Substitutions in a minibinder against a Staphylococcus zinc ribbon domain-containing protein

The surface that the binder covers on this Staphylococcus zinc ribbon domain-containing protein consists of an exposed strand edge, the helices around it and a few nearby loops. The 80-residue minibinder pairs its first strand with that edge and lays other strands and two helices over the surrounding surface.

Target sequence: MSSSPDKNMDARKIERKFLKGLKKHINSIIKELLELYPHPRVFVIGKGSSINKEDSIYGKVFAMTHKCLYKAIEDYDEIVLVDEQFTSLICPRCNHKNKKNRTRNNHFHCQSCGYENPNDNVVASYNIAQRFWENNVTGKK

Starting design: MPRRRFIIIYLNPDGRLVKAADEDPEDRDGRLVFRMYDPLFDLPLWEPAALPDPEEVRRRVREAHERAERERYEFPPPPR

Predicted starting complex, target first:
Amino acid sequence: MSSSPDKNMDARKIERKFLKGLKKHINSIIKELLELYPHPRVFVIGKGSSINKEDSIYGKVFAMTHKCLYKAIEDYDEIVLVDEQFTSLICPRCNHKNKKNRTRNNHFHCQSCGYENPNDNVVASYNIAQRFWENNVTGKK
Amino acid sequence: MPRRRFIIIYLNPDGRLVKAADEDPEDRDGRLVFRMYDPLFDLPLWEPAALPDPEEVRRRVREAHERAERERYEFPPPPR
Repeated sequence: MSSSPDKNMDARKIERKFLKGLKKHINSIIKELLELYPHPRVFVIGKGSSINKEDSIYGKVFAMTHKCLYKAIEDYDEIVLVDEQFTSLICPRCNHKNKKNRTRNNHFHCQSCGYENPNDNVVASYNIAQRFWENNVTGKK
Repeated sequence: MPRRRFIIIYLNPDGRLVKAADEDPEDRDGRLVFRMYDPLFDLPLWEPAALPDPEEVRRRVREAHERAERERYEFPPPPR
């Protein structure tokens, strides 16, 4: 395969077309969330610590999600960023952190205490919520 | 101050958007109750022809919301 400049130009065109379509997709998700949840509301979103920087497409998707959300929120809405690093690997029962806690098909099984959840994204979301509560709600007087 | 709704958004490494809603802990007797949405970004990022149209996305989010209301996850109390 040639490494010509024209080939690199074609790849960038494909990526831009994909990101444009994805932007519509993200905006539709955000619009529906705004209709499902009335004011006041707080959007807690990961700050991207878990995204591999060498994969620029994932970084661009994350940045696009943040940009779309900031543009869509209204008065009395708030966005809070939380470090989500390792949140899918930490047991919500015993706090044990291990890469092997994530098993096949996005299942979670704590190697220390045996806690199970069929969806490791639920585990990650709980750990993100705990970080949010500790830093922004229970610590606020 | 009006009661606040907390909407927690997590993007897993493959770009899927995961949403969990959490309510004020005082109303849940100290327990966290999560609503899990897996709304629809289970598509390869390099296959733009596979993206559903915006209205289908909104329908899938609504369906995921309704499912999450039926299938709430509860976590044990935090350790002492």

However plausible they seem, all the structures and binding effects here are computed predictions, not measurements. Residues belong to the binder unless identified as the target's.

Problem: Where does the Pro48Leu candidate land relative to the starting design?

Solution: Far above it in predicted binding. Pro48, in the first helix, touches only target Phe18, whereas leucine reaches target Leu22, His25 and Ile29. The longer side chain probably fits this largely nonpolar helix face better. Elsewhere, Asp42 gains hydrogen bonds to target Asn119 and Asn121. The substitution is kept.

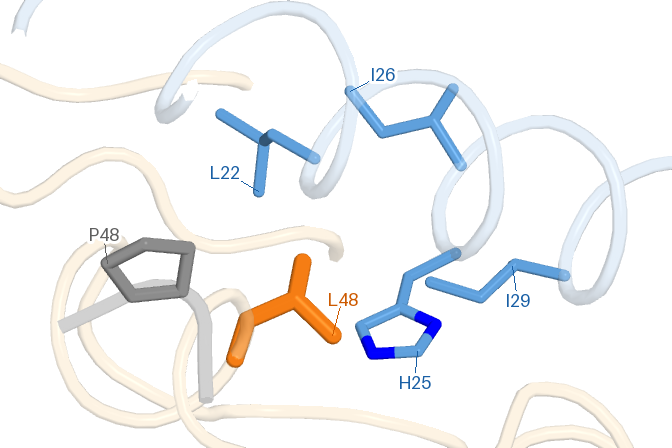
Pro48Leu, with the old binder laid onto the new pose, shows the old side chain in gray, the new in orange, and target Leu22, His25, Ile26 and Ile29 in blue. Each close-up shows one of several predicted models, with close polar atoms joined by dashes; the text goes by what most predictions agree on, which may be fewer bonds.

Problem: Is His65Leu better than, worse than or the same as the best design so far?

Solution: Worse, by prediction. His65, in the second helix, rests against target Leu36 and Tyr37 and hydrogen bonds to the tyrosine. Leucine touches both but cannot form that bond, which likely explains the drop. Histidine stays.

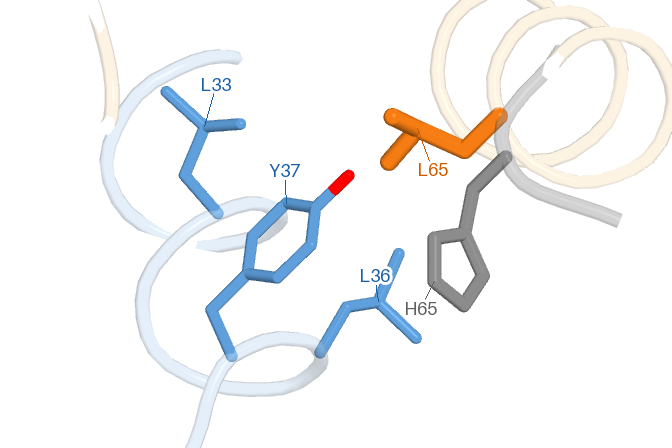
His65Leu is shown with target Leu33, Leu36 and Tyr37.

Problem: Would Val57Ala be a gain or a loss for binding?

Solution: Neither, as modelled. Val57, in the second helix, meets target His25, Ser28 and Ile29, and alanine reaches only the last of these. Leu51 now settles against target His25, perhaps making up the difference. The substitution is not kept.

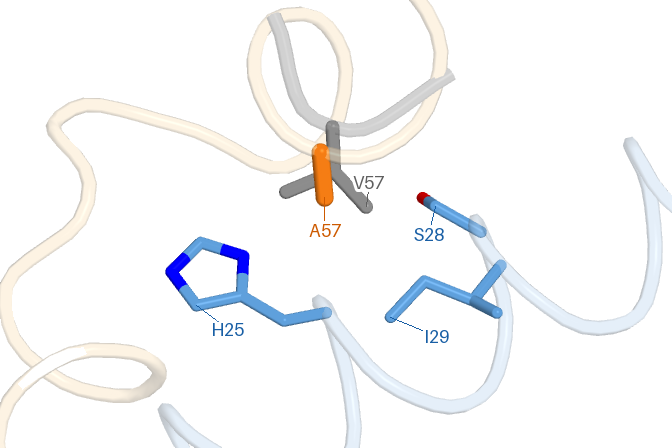
Val57Ala is shown with target His25, Ser28 and Ile29.

Problem: Does the Phe6Ile candidate bind more tightly or more loosely than the best design so far?

Solution: It is predicted to bind more tightly. On the first strand, Phe6 lies against target Phe132 and Trp133. Isoleucine gives up the tryptophan, keeps the phenylalanine and adds target Val42 and Val44. Its branched side chain favors strand geometry and may nest better against the valines of the partner strand. Ile6 is carried forward.

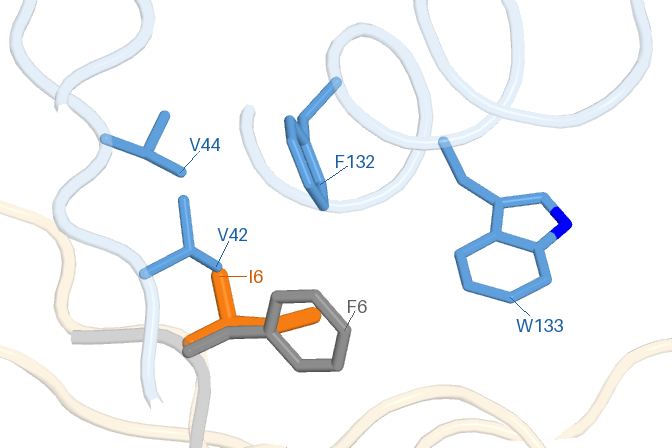
Phe6Ile appears with target Val42, Val44, Phe132 and Trp133.

Problem: Where does a candidate with Asn12Glu, Met36His and Pro77Asp land relative to the best design so far?

Solution: Below it, by prediction. On the first strand, Glu12 loses the hydrogen bond that asparagine makes to target Asn121 and brings a negative charge near target Asp120. His36, also on a strand, gives up methionine's packing against target Ser125 and Tyr126. In the tail, Pro77 rests on target Tyr115, which aspartate only grazes. Any of these could contribute, and none is kept.

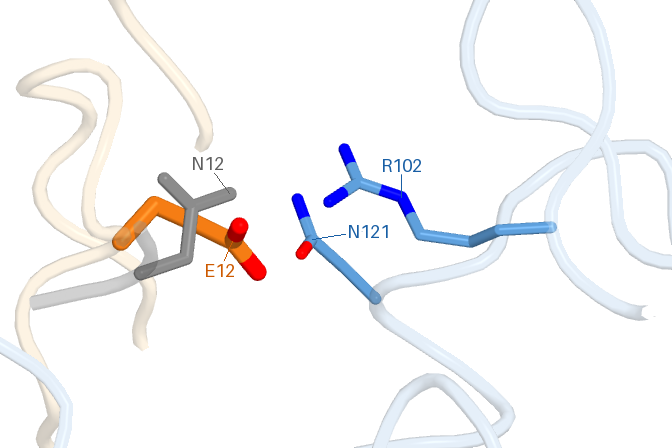
Asn12Glu appears with target Arg102 and Asn121.

Problem: Is a candidate with Arg4Ala, Leu45Asp and Leu51Phe better, worse or the same?

Solution: Far worse in the prediction. In the best design so far, loop residue Arg4 forms a salt bridge with target Glu78, Leu45 in the first helix contacts target Leu22 and Val61, and loop residue Leu51 has a backbone hydrogen bond to target His25. The candidate cannot be placed reliably on the target, so its contacts are unknown. Losing the salt bridge and putting a charge on a nonpolar patch are plausible causes. All three substitutions are dropped.

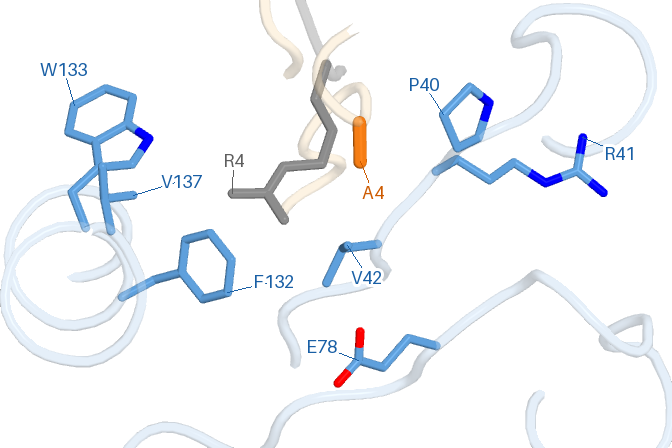
Arg4Ala is drawn with target Pro40, Arg41, Val42, Glu78, Phe132, Trp133 and Val137.

Problem: Would Leu40Lys be a gain or a loss?

Solution: A large predicted loss. Strand residue Leu40 leans on target Tyr37, while lysine finds no lasting partner, and contacts around Arg4 and Ile6 shift too. A charged side chain seems a poor replacement for nonpolar packing beside this ring. Leucine stays.

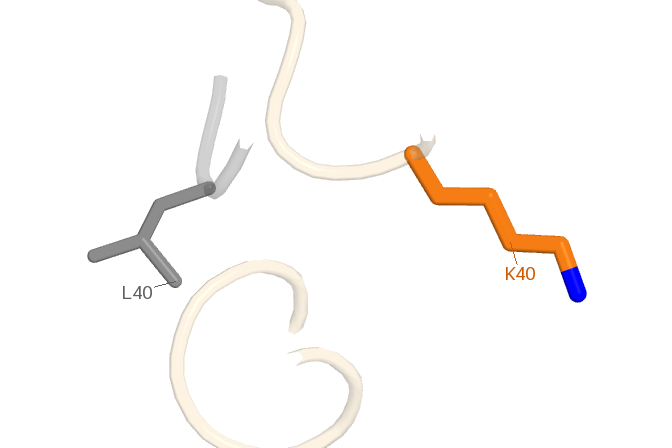
Leu40Lys is shown with the old binder laid onto the new pose and no target residue near enough to draw.

Problem: Does His65Val make binding tighter or looser?

Solution: Looser, as computed. Like leucine at this helix position, valine still touches target Leu36 and Tyr37 but lacks the hydrogen bond to the tyrosine. Two nonpolar replacements with the same result strengthen the inference that this bond matters. His65 is retained.

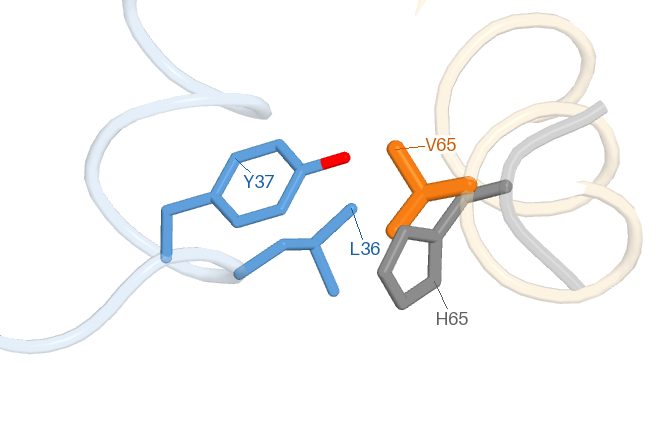
His65Val is drawn with target Leu36 and Tyr37.

Problem: Where does Pro77Arg land relative to the best design so far?

Solution: Below it in predicted binding. Proline sits against target Tyr115, whereas arginine holds no stable contact. Proline's rigid ring may both steady the tail and suit the aromatic surface, consistent with aspartate's scant contact here. Pro77 stays.

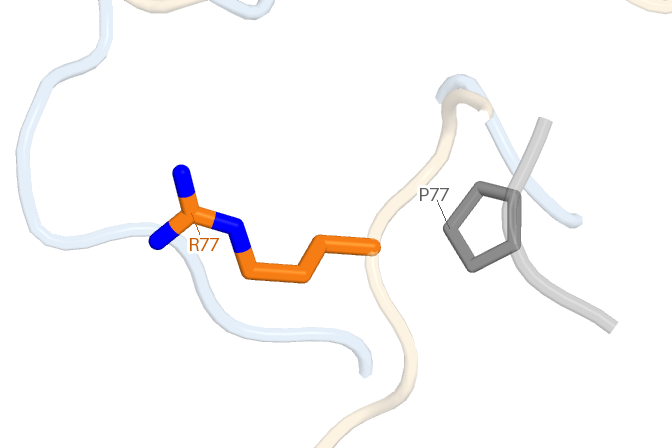
Pro77Arg appears with the old binder overlaid on the new pose and no target residue within drawing range.

Problem: Is Arg62Phe better, worse or the same for binding?

Solution: About the same, by prediction. Arg62, in the second helix, forms salt bridges with target Glu32 and Glu35. Phenylalanine exchanges them for contact with target Leu36, so new nonpolar packing may offset the lost charge pairs. The substitution is not adopted.

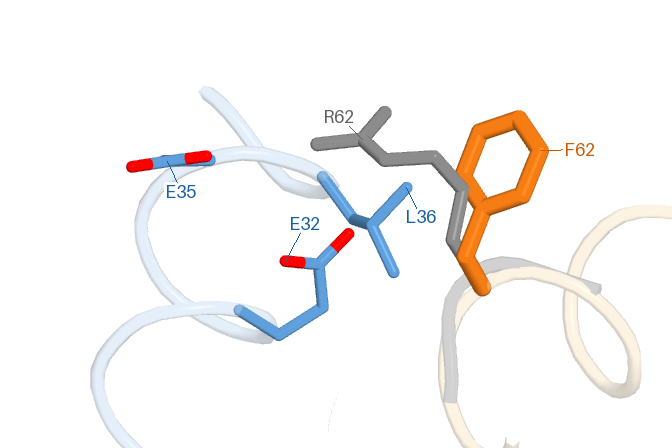
Arg62Phe is shown with target Glu32, Glu35 and Leu36.

Problem: Would Lys19Val together with Phe41Leu be a gain or a loss?

Solution: A predicted gain. Both positions lie on strands facing a target helix. Lys19 touches target Ile29 and Leu33, and valine keeps only the latter, while position 41 meets target Ile29 before and after. Backbone hydrogen bonds appear from Gly15 to target Tyr58 and from Leu48 to target His25. Compact, uncharged side chains may let the binder settle better, though neither substitution can be credited alone. Both are carried forward.

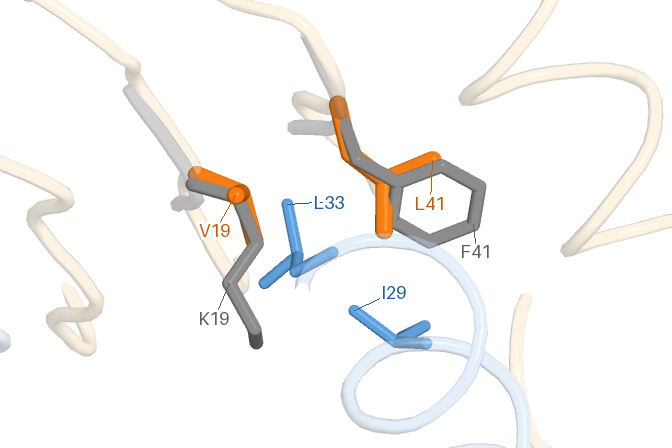
Lys19Val and Phe41Leu are shown with target Ile29 and Leu33.

Problem: Does a candidate with Ala21Gly and Asp42Pro bind more tightly or more loosely?

Solution: Far more loosely, as modelled. Gly21 loses alanine's contact with target Tyr37, and Pro42 only brushes target Asn121, to which aspartate hydrogen bonds. Both are strand positions, where glycine's flexibility and proline's missing backbone hydrogen could also unsettle the fold. Their effects cannot be separated, and neither is kept.

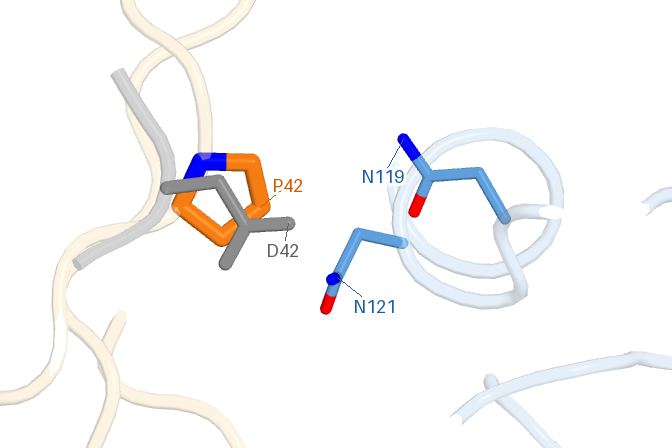
Asp42Pro appears with target Asn119 and Asn121.

Problem: Where does a candidate with Ile6Leu, Ala20Ile and Leu48Ala land relative to the best design so far?

Solution: Below it, by prediction. Leu6 keeps isoleucine's contacts with target Val42 and Phe132 and adds target Val44. Strand residue Ile20 presses on target Ser125, which alanine hardly reaches. Ala48, however, keeps its backbone hydrogen bond but loses the packing against target Leu22, His25 and Ile29. That loss is a plausible cause, although it is not tested alone. None of the three is kept.

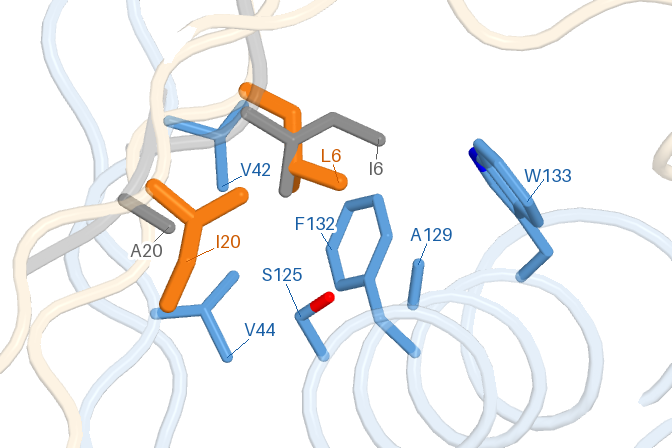
Ile6Leu and Ala20Ile appear with target Val42, Val44, Ser125, Ala129, Phe132 and Trp133.

Problem: Is Trp46Tyr with Arg58Lys better, worse or the same?

Solution: About the same in computed binding. In the first helix, either aromatic residue at position 46 only skims target Phe18. In the second, Lys58 stays against target Ser28 and Glu32 but lacks arginine's salt bridges to target Glu32 and Glu35, suggesting that these bridges add little. Neither substitution is adopted.

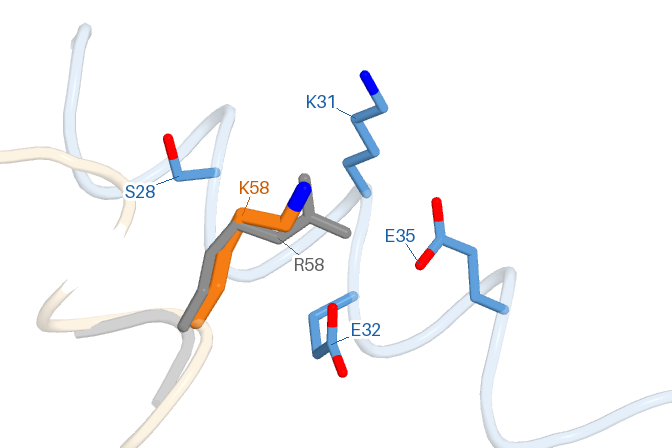
Arg58Lys is drawn with target Ser28, Lys31, Glu32 and Glu35.

Problem: Would Asp14Ser, Asp22Ala and Asp38Ala together be a gain or a loss?

Solution: A gain, by prediction. Loop residue Ala38 packs against target Val122, which aspartate scarcely touches. Strand position 22 has only marginal contact either way, and loop residue Ser14 gives up a salt bridge to target Arg102. Elsewhere, Asp42 gains a hydrogen bond to target Asn119. Shedding charges that are costly to withdraw from water may help, but the contacts do not single out a cause. All three are carried forward.

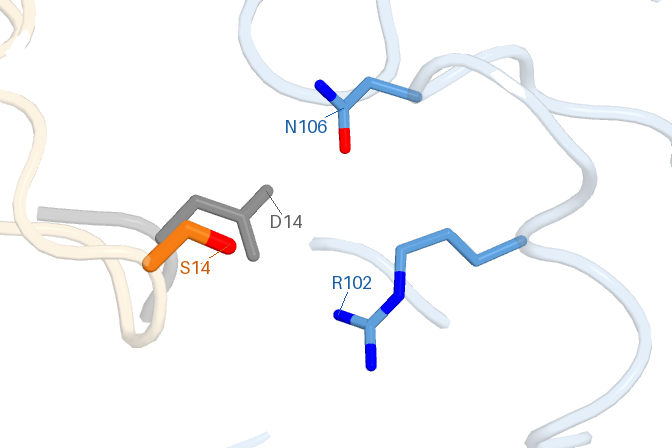
Asp14Ser is drawn with target Arg102 and Asn106.

Problem: Does a candidate with Leu48Val and Ala49Trp bind more tightly or more loosely?

Solution: Neither; it is expected to bind about as well. In the first helix, Val48 keeps target Leu22 but loses target His25 and Ile29. Trp49 retains alanine's contacts with target Phe18 and Leu22, adds target Gly21 and hydrogen bonds to the backbone of target Lys17. The larger residue may compensate for its smaller neighbor. The pair is not kept.

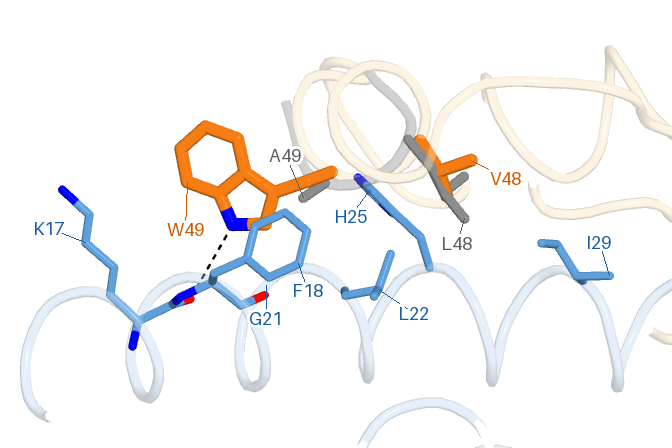
Ala49Trp and Leu48Val are shown with target Lys17, Phe18, Gly21, Leu22, His25 and Ile29.

Problem: Where does Ile8Tyr with Arg58Tyr land relative to the best design so far?

Solution: Below it, as computed. On the first strand, Tyr8 keeps isoleucine's contacts with target Ile128 and Ala129 and adds target Val44. Tyr58 replaces the salt bridges to target Glu32 and Glu35 with hydrogen bonds. Since the Lys58 candidate loses those bridges without evident cost, a bulky, partly polar ring at position 8 is a reasonable suspect, but the contacts leave this open. Both are dropped.

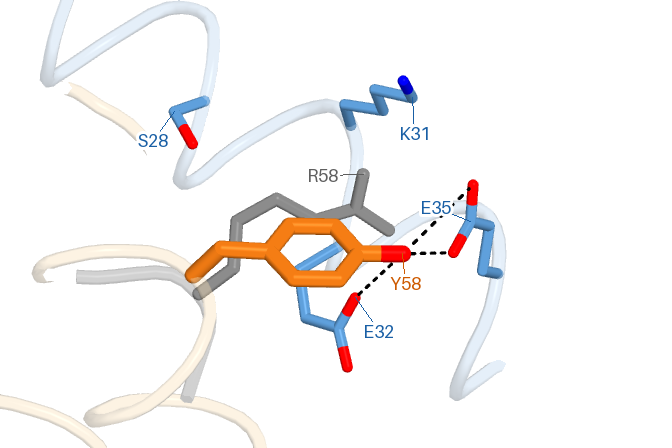
Arg58Tyr is shown with target Ser28, Lys31, Glu32 and Glu35.

Problem: Is Val19Asn better, worse or the same for binding?

Solution: Worse, by prediction. Strand residue Val19 rests on target Leu33, whereas asparagine loses that contact and only grazes target Ile29. The backbone hydrogen bonds from Gly15 and Leu48 to the target also disappear. A polar amide probably suits this nonpolar patch poorly. Valine stays.

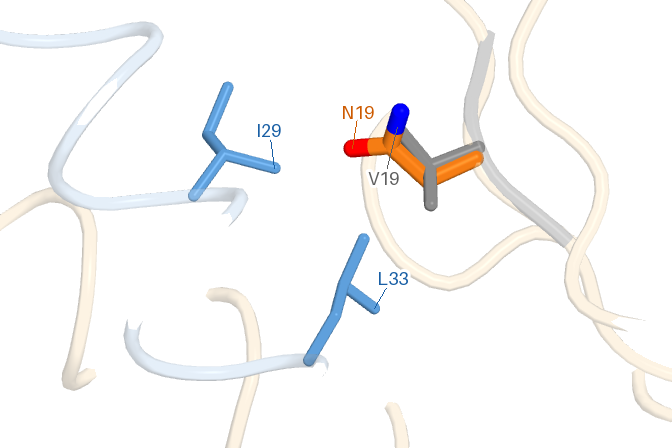
Val19Asn appears with target Ile29 and Leu33.

Problem: Would Pro39Ile be a gain or a loss?

Solution: Neither, as modelled. Loop residue Pro39 hardly reaches target Asn119 and Val122, while isoleucine packs against the valine. Other contacts come and go, and the added packing brings no clear advantage. Proline stays.

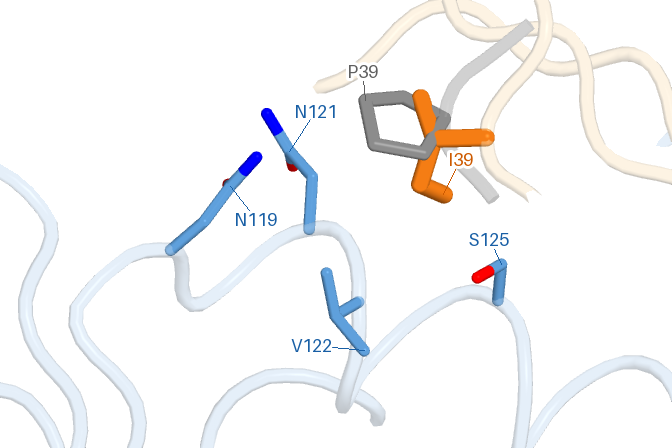
Pro39Ile appears with target Asn119, Asn121, Val122 and Ser125.

The best design overall carries Phe6Ile, Asp14Ser, Lys19Val, Asp22Ala, Asp38Ala, Phe41Leu and Pro48Leu. It is predicted to bind far better than the starting design, and its interface is modelled with confidence.

Final design: MPRRRIIIIYLNPSGRLVVAAAEDPEDRDGRLVFRMYAPLLDLPLWELAALPDPEEVRRRVREAHERAERERYEFPPPPR

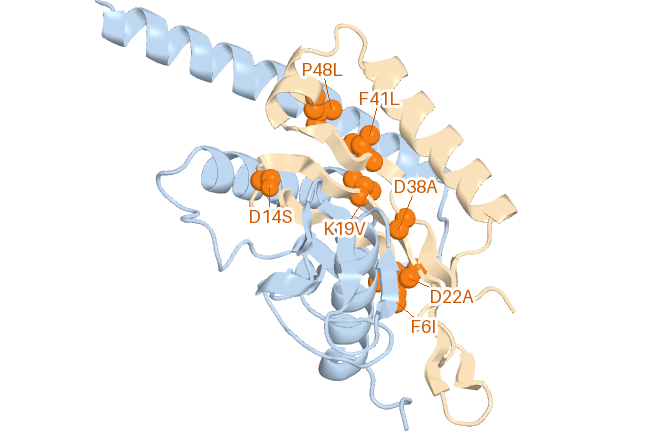
The whole final complex shows the target in pale blue and the binder in pale orange, with side chains that differ from the start as orange spheres.

The predictions favor a binder that pairs Arg5, Ile7 and Ile9 through the backbone with the target edge from Pro40 to Gly46, with isoleucines at positions 6 and 8 packing alongside. Against target Leu22, His25, Ile29 and Leu33, they favor aliphatic side chains, most clearly Leu48, together with Val19, Leu41 and Leu45. Target Tyr37 is best served by nonpolar Leu40 and a hydrogen bond from His65. The favored design also keeps Asp42 bonded to target Asn119 and Asn121, Pro77 against target Tyr115, and small neutral residues at positions 14, 22 and 38 as a group.

Positions 39, 57 and 62 tolerate the single substitutions tried, and the salt bridges of the second helix appear replaceable. The predictions argue against lysine at position 40, asparagine at 19, arginine at 77 and aliphatic replacements for His65. With less certainty, because the substitutions come in combinations, they also discourage a charge at position 45, alanine at 48, tyrosine at 8, and glycine or proline at strand positions 21 and 42, respectively.